# Mutating a minibinder against a metallo-beta-lactamase domain-containing protein

The target was a metallo-beta-lactamase domain-containing protein from leotiomyceta.

Target sequence: MATIPVTRLPNTSIAAMKCPPGTKMHILDLGTLQVDESWILRGANASALSNKNPKNKRRDLIDLSALIEYPGVGRTLFETECAENIDVEWGAPLTDIFPRTGYSECQKLPAAIEATGNHISDVKAVIMGHLHLDHAGGLEHFVGTNVPIYTHE

Starting binder sequence: GPGPRRYTIDPDSDDPEDAAALAIVVRMLEAAPESDDGEFDVDMTREEYEIMARVARRVIDSR

The predicted pose of the binder on its target:
Amino acid sequence: MATIPVTRLPNTSIAAMKCPPGTKMHILDLGTLQVDESWILRGANASALSNKNPKNKRRDLIDLSALIEYPGVGRTLFETECAENIDVEWGAPLTDIFPRTGYSECQKLPAAIEATGNHISDVKAVIMGHLHLDHAGGLEHFVGTNVPIYTHE
Amino acid sequence: GPGPRRYTIDPDSDDPEDAAALAIVVRMLEAAPESDDGEFDVDMTREEYEIMARVARRVIDSR
Repeated sequence: MATIPVTRLPNTSIAAMKCPPGTKMHILDLGTLQVDESWILRGANASALSNKNPKNKRRDLIDLSALIEYPGVGRTLFETECAENIDVEWGAPLTDIFPRTGYSECQKLPAAIEATGNHISDVKAVIMGHLHLDHAGGLEHFVGTNVPIYTHE
Repeated sequence: GPGPRRYTIDPDSDDPEDAAALAIVVRMLEAAPESDDGEFDVDMTREEYEIMARVARRVIDSR
């Protein structure tokens, strides 16, 4: 594995970073799930001698992806979302733990991409931050294609 | 009326953290094809992770 040097980016030096003219990043809102805090916050809802039955609290999880327009290369998609039909792809118990609480037609991946003036068939590569069941469902749109899928740790 | 929510960042963004987030993502985009097996990492400082989180939060809050 090659180690790639990381350039530190102070908040005030953004102008020094060079992207090709025409580079754009669209942040896509792909809907909302909900989860108990104990799944995402270490120690949440933990009992103590003075509070043996702490109340659970649920949090919204917002599904975001990024579509990058990079001149000369094409379109790259970062972190595709849950499958469009999680009842089929996930099933219980995952849909009971992570119920989808917001998911309009415009939040489906193909439609969200179209809203940017692009098409899902324009995507030349997919980059995943994690390969978890709940993050990889959007890959269904690339089944049977030659689109390479890269995984970042 | 309001359509699908999206948030577009380019290199000329007035918000310096938006431009930084774009640059971070571009580094990942450029690093991925150089991997031998499709797995890669890009070393990120804590400040860079926090920039990405703040940009994501701003997008979420604008919904």

All structures and binding changes described here were predicted by computation rather than measured.

## Trial 1: L22I+A31G

For the L22I+A31G variant, predicted binding was far weaker than for the starting design, which remained the parent. L22, in the binder's first helix, had rested against target C19, T23 and M25, while A31 had no lasting contact. The variant could not be placed reliably on the target. Isoleucine branches closer to the backbone than leucine, and glycine tends to loosen a helix, so either mutation could have been responsible.

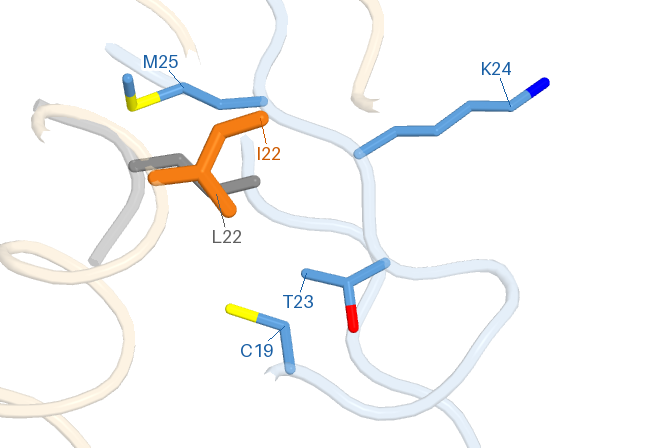
L22I near target C19, T23, K24 and M25, with the variant overlaid on the parent's pose, the old side chain gray, the new one orange and target residues blue. In every panel, a dashed line is a polar contact in that particular model; some don't hold up in repeat predictions, and the text doesn't count them.

## Trial 2: A19S

Modelling A19S suggested much poorer binding, and it was dropped. Neither side chain at this first-helix position held a steady target contact, yet the binder shifted. It gained contacts with target I14, M17 and I127, but binder A32 left target I127 and Y150, and binder G38 lost its backbone hydrogen bond to target T151. Serine's weaker preference for helices may have mattered, but no direct contact explained the shift.

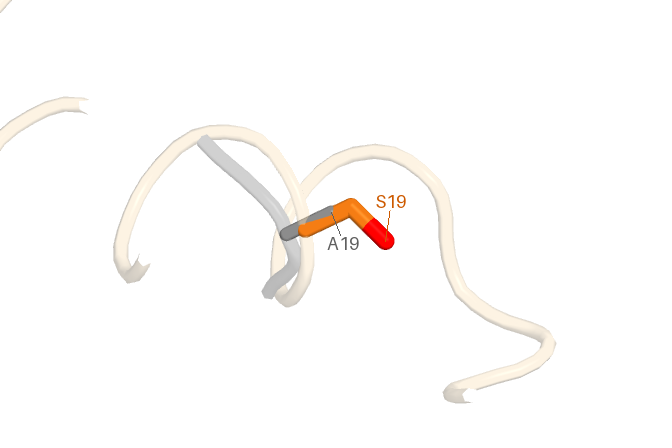
A19S with the parent overlaid on the new pose, and no target residue near enough to be drawn.

## Trial 3: R5H+V25L

R5H+V25L was predicted to come out ahead of the parent, and it became the new parent. In the loop before the binder's first strand, R5 had grazed target D29, and H5 lightly touched both D29 and I27. In the first helix, L25 met the same hydrophobic target residues as V25 had: M25, I68 and F78. Leucine is larger and better suited to a helix, so it may have filled this patch more snugly. The pose also moved, however, and neither mutation could be credited alone.

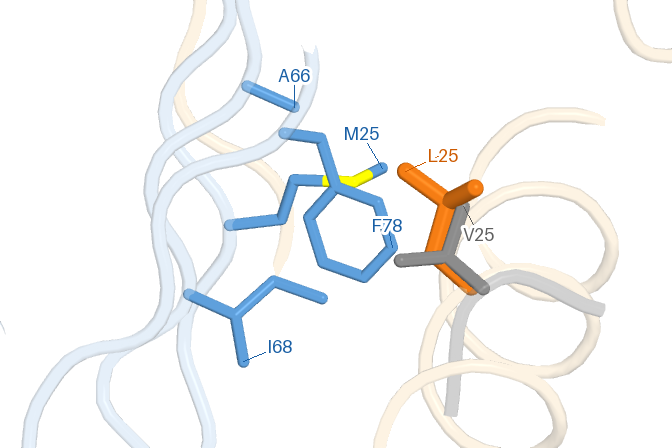
V25L beside target M25, A66, I68 and F78.

## Trial 4: D41F

The D41F variant had a weaker predicted interface and was not kept. Binder loop residue D41 had only brushed target H152 and E153. Phenylalanine lay against target V6 and made a backbone hydrogen bond with target T7, while binder T8 gained contact with target K24. These added contacts did not explain the decline, although the site may simply suit a small, charged side chain better than a greasy ring.

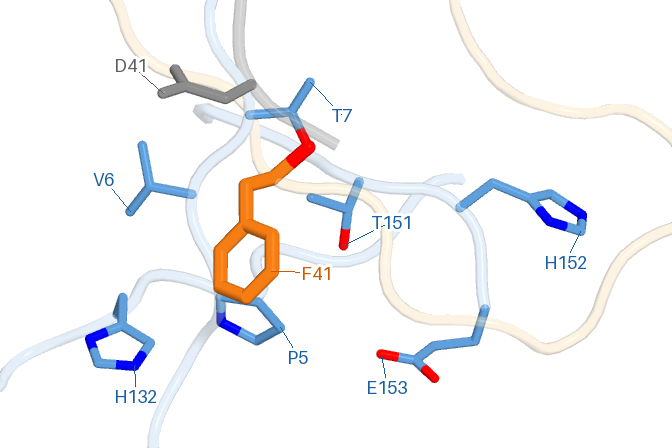
D41F among target P5, V6, T7, T151, H152 and E153.

## Trial 5: E39A

The prediction for E39A indicated essentially unchanged binding, so the parent stayed. In the same binder loop, E39 had sat near the like charge of target E153. Alanine removed that pairing and only skimmed target T151 and E153, while binder A23 lost contact with target M17. Any repulsion was probably mild, or its relief was offset.

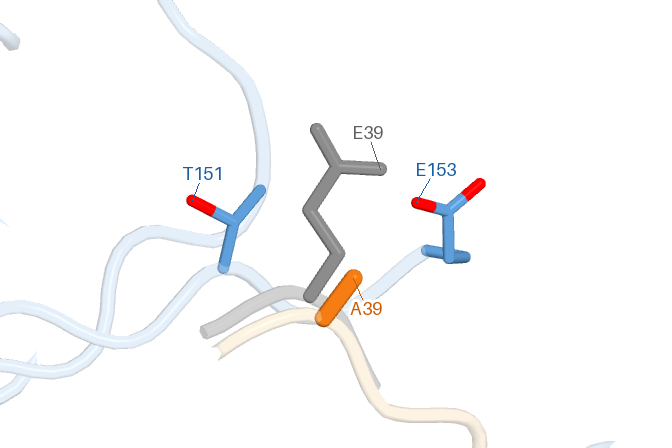
E39A next to target T151 and E153.

## Trial 6: R6P+L29Q

R6P+L29Q was expected to fall far behind the parent and was discarded. In the binder's first strand, proline kept contact with target A115 and T116 but lost arginine's hydrogen bond to the A115 backbone. In the first helix, L29 had nestled against target I68 and Y70, whereas glutamine hydrogen-bonded to target T76 instead. The pose shifted, and binder E30 lost its packing against target Y70. Proline fits strands poorly, and a polar amide is a poor match for a hydrophobic patch, so both were plausible causes.

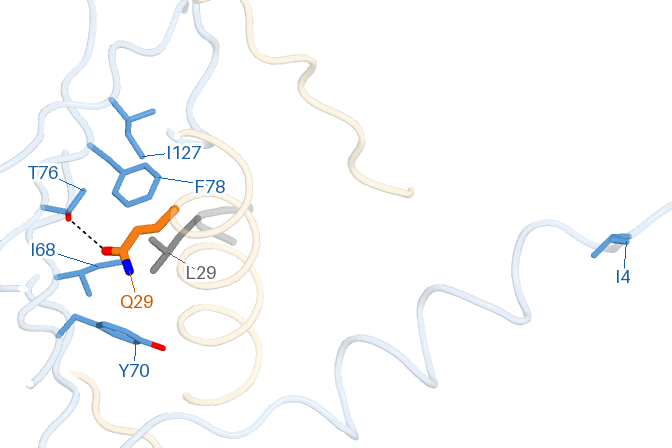
L29Q with target I68, Y70, T76, F78 and I127.

## Trial 7: I9K+F40W

For I9K+F40W, modelled binding dropped sharply, and the parent was retained. Binder strand residue I9 had joined target M25 through both a backbone hydrogen bond and side-chain packing. Binder loop residue F40 had lain against target I127, Y150, T151 and H152, with backbone bonds to T151 and E153. No dependable pose emerged for the variant. Lysine brought charge to a nonpolar contact and tryptophan brought bulk to a well-occupied site, but their effects could not be separated.

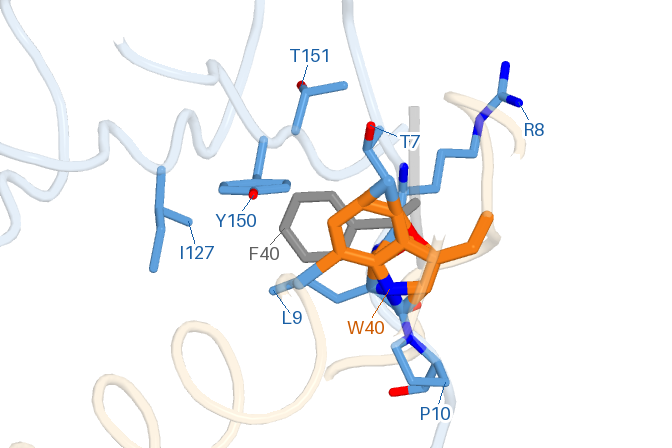
F40W amid target L9, P10, I127, Y150 and T151.

## Trial 8: Y7L+V59A

Modelling Y7L+V59A pointed to poorer binding, and the pair was set aside. Binder strand position 7 kept its backbone hydrogen bond to target I27, and leucine added side-chain contact there. In the second helix, A59 still touched target I27, as valine had. Elsewhere, binder L22 lost contact with target M25. Both replacements were smaller, so they may have covered the target less fully or weakened the binder's own packing.

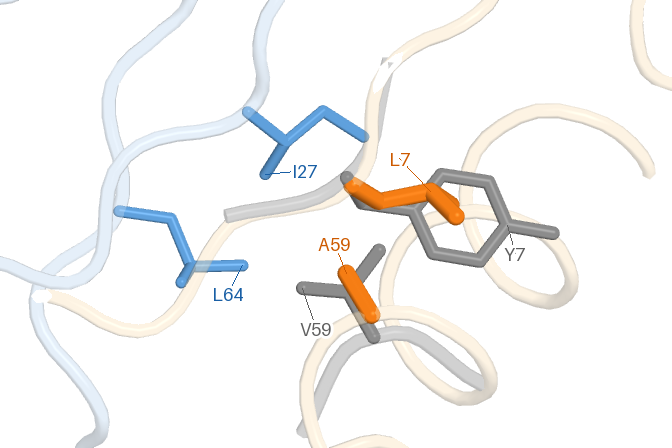
Y7L and V59A near target I27 and L64.

## Trial 9: T8H+V55M

The calculation placed T8H+V55M far below the parent, which was unchanged. Binder strand residue T8 had both touched and hydrogen-bonded to target H26, while V55, in the second helix, had only grazed target I27. The variant's position on the target was uncertain. Histidine may have been a poor substitute for compact, strand-favoring threonine, or the longer methionine may have crowded its surroundings.

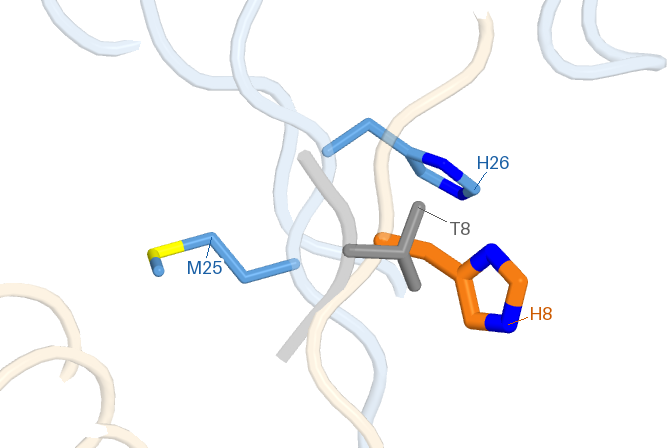
T8H alongside target M25 and H26.

## Trial 10: I9H

With I9H, the interface was predicted to be much weaker, and the mutation was rejected. The model found no trustworthy pose to replace the one in which I9 paired with target M25. Here a single mutation was enough. Together with the I9K+F40W result, it suggested that this strand position needed a hydrophobic side chain, and that lysine might have accounted for the earlier loss.

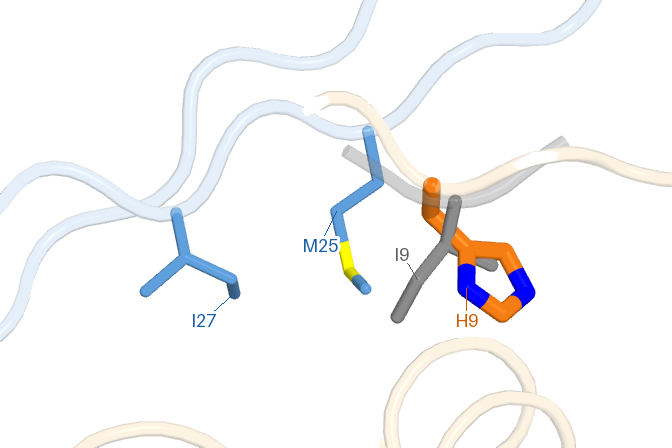
I9H beside target M25 and I27.

## Trial 11: A19Y+A23S

Evaluating A19Y+A23S suggested far poorer binding, so the parent stood. Both alanines belonged to the binder's first helix, where A19 lightly touched target M17 and A23 sat more firmly against it. The variant had no convincing bound arrangement. Tyrosine may have been too large, or serine may have weakened the helix and its contact with methionine.

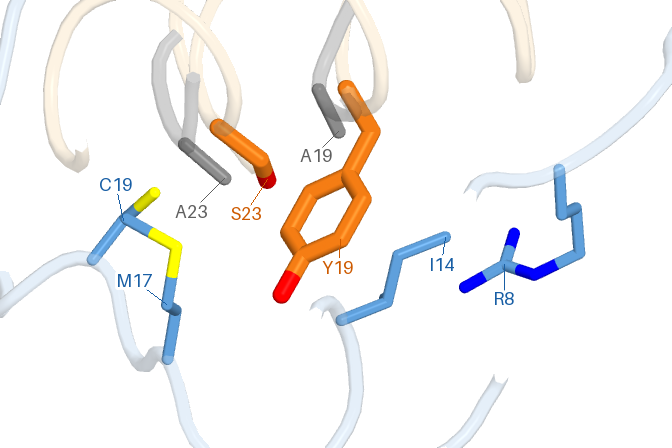
A19Y and A23S near target R8, I14, M17 and C19.

## Trial 12: P33L

P33L came out level with the parent in the prediction and was not adopted. Near the end of the binder's first helix, proline had just reached target Y150. Leucine met target V73 in a shifted pose, while binder A23 lost contact with target M17. One small hydrophobic contact may have offset the other.

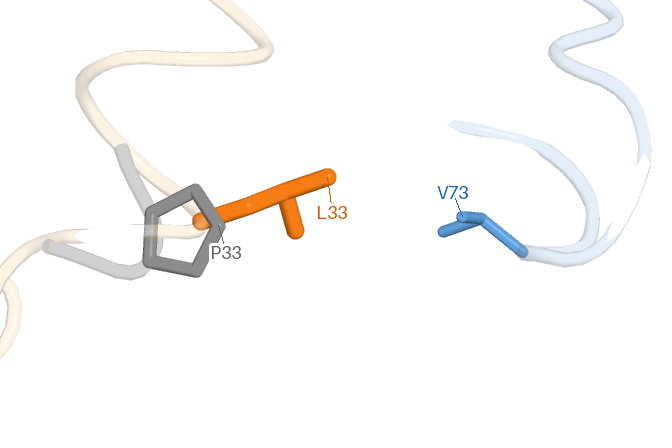
P33L and target V73, with the parent overlaid on the new pose.

## Trial 13: I60W

For I60W, computed binding was much worse, and isoleucine was retained. In the binder's second helix, I60 had fitted against target I62 and L64. Tryptophan kept I62 but exchanged L64 for target T32. The pose moved, binder V42 lost its backbone hydrogen bond to target H152, and binder R63 left target I62. The large, rigid ring probably could not fit where isoleucine had.

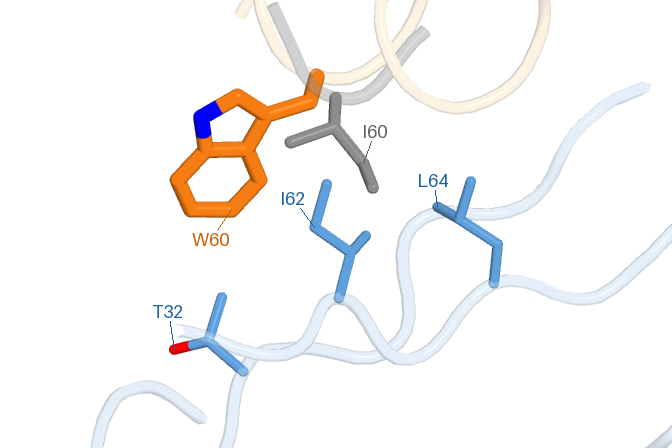
I60W against target T32, I62 and L64.

## Trial 14: A32V+A56G

Modelling A32V+A56G indicated weaker binding, and neither mutation was carried forward. Valine in the first helix touched target I127 and Y150, just as alanine had. In the second helix, A56 had skimmed target L64, and glycine was marginally in touch with L64 and I27. Binder R63 lost its packing against target D29. Both replacements favor helices less than alanine does, which may have mattered more than these modest contact changes.

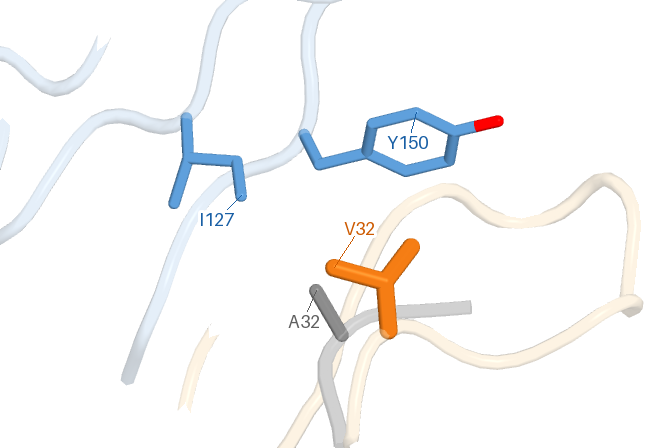
A32V facing target I127 and Y150.

## Trial 15: E34D

E34D was expected to bind about as well as the parent, which stayed in place. Neither residue at this first-helix position made a persistent target contact. Shortening the side chain while keeping its charge apparently disturbed little.

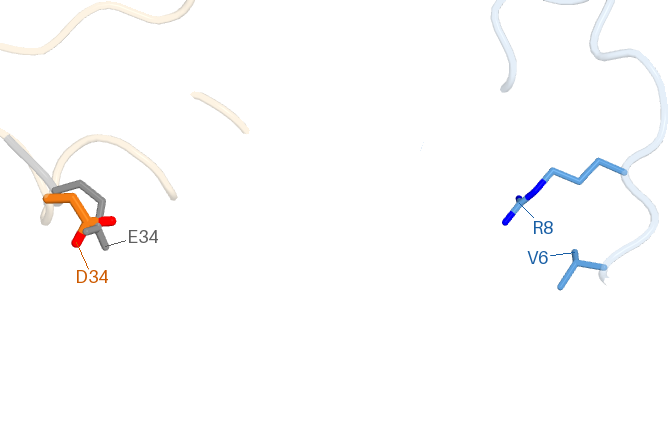
E34D near target V6 and R8.

## Trial 16: A23S

The A23S variant showed no real difference in predicted binding and was not taken forward. Serine gave up alanine's contact with target M17, which therefore seemed dispensable. This pointed to A19Y as the likely cause of the large loss in trial 11. Since A19S had also fared badly, position 19 appeared to favor alanine despite having little target contact.

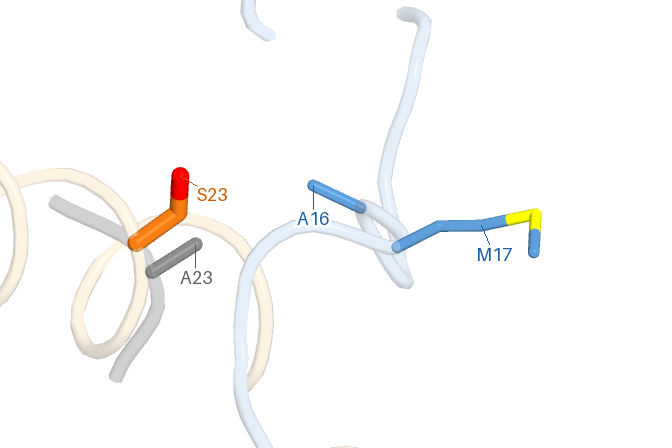
A23S beside target A16 and M17.

## Trial 17: A23K

The prediction for A23K suggested better binding, and it became the new parent. Alanine had touched only target M17, whereas lysine lay along target I14 and M17 and hydrogen-bonded to the M17 backbone. Lysine's hydrocarbon stem can cover nonpolar surface while its amino group reaches a carbonyl, which may explain why it helped where the short serine had not. Binder I24 and V26 also gained contacts with target I14 and M17, respectively. Binder H5 gained a hydrogen bond to target D29, although binder R6 lost its bond to target A115.

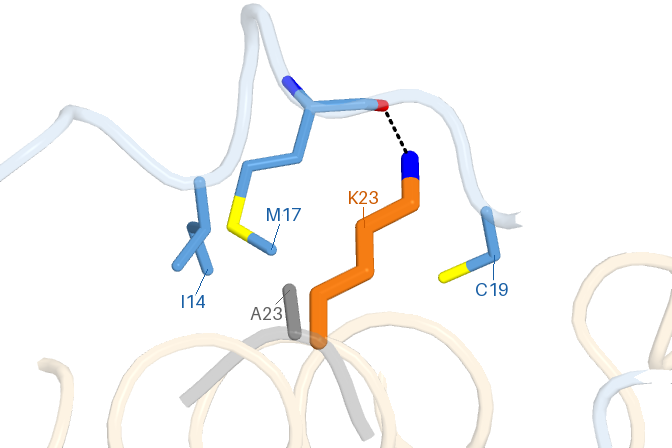
A23K with target I14, M17 and C19.

## Trial 18: L25F+L29M

L25F+L29M was predicted to finish level with the parent, which was kept. In the binder's first helix, phenylalanine retained L25's contacts with target M25 and F78 and added A66. Methionine retained L29's contacts with target Y70, T76 and F78 but lost I68. Binder H5 also lost its packing and hydrogen bonds with target D29. The patch seemed to tolerate other hydrophobic shapes, though gains and losses may have cancelled.

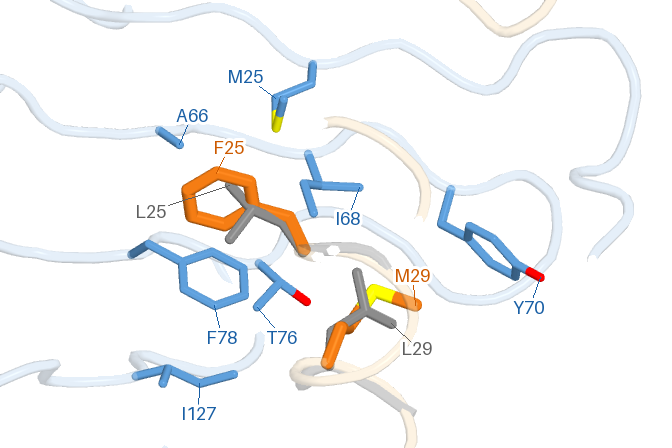
L25F and L29M among target M25, A66, I68, Y70, T76 and F78.

## The final design

The best design overall carried R5H+A23K+V25L. Its interface was modelled with confidence, and it was predicted to bind better than the starting design.

Final binder sequence: GPGPHRYTIDPDSDDPEDAAALKILVRMLEAAPESDDGEFDVDMTREEYEIMARVARRVIDSR

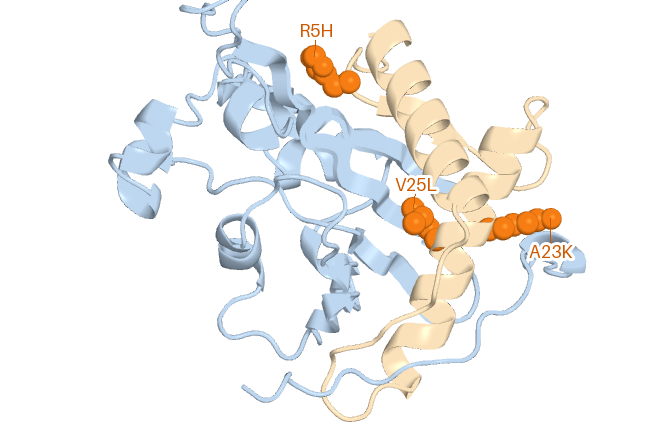
The final complex, with the target pale blue, the binder pale orange and side chains that differ from the start shown as orange spheres.

## What the target wants from a binder

The predictions favored a binder strand paired with the target's own, through backbone hydrogen bonds from Y7 to target I27 and from I9 to target M25. Position 9 appeared to need a hydrophobic side chain. Binder T8 bonded to target H26, and H5 to target D29, although neither position was varied alone.

Along the first helix, the models favored hydrophobic residues at 22, 25 and 29, facing target M25, I68, Y70 and F78. They also favored alanine at 19 and a long lysine at 23, reaching target I14 and M17. Binder F40 anchored its loop against target I127 and Y150 through H152. In the second helix, V59 and I60 supplied compact nonpolar contacts with target I27, I62 and L64, and nearby R63 formed a salt bridge with target D29.

The clearest single mutations to avoid, by prediction, were I9H, A19S and I60W, followed by D41F. Paired mutations also cautioned, less conclusively, against proline in the strand, glycine in the helices and a polar residue at 29. The substitutions tried at 33, 34 and 39 made little predicted difference, and an added contact was not in itself a sign of a better design.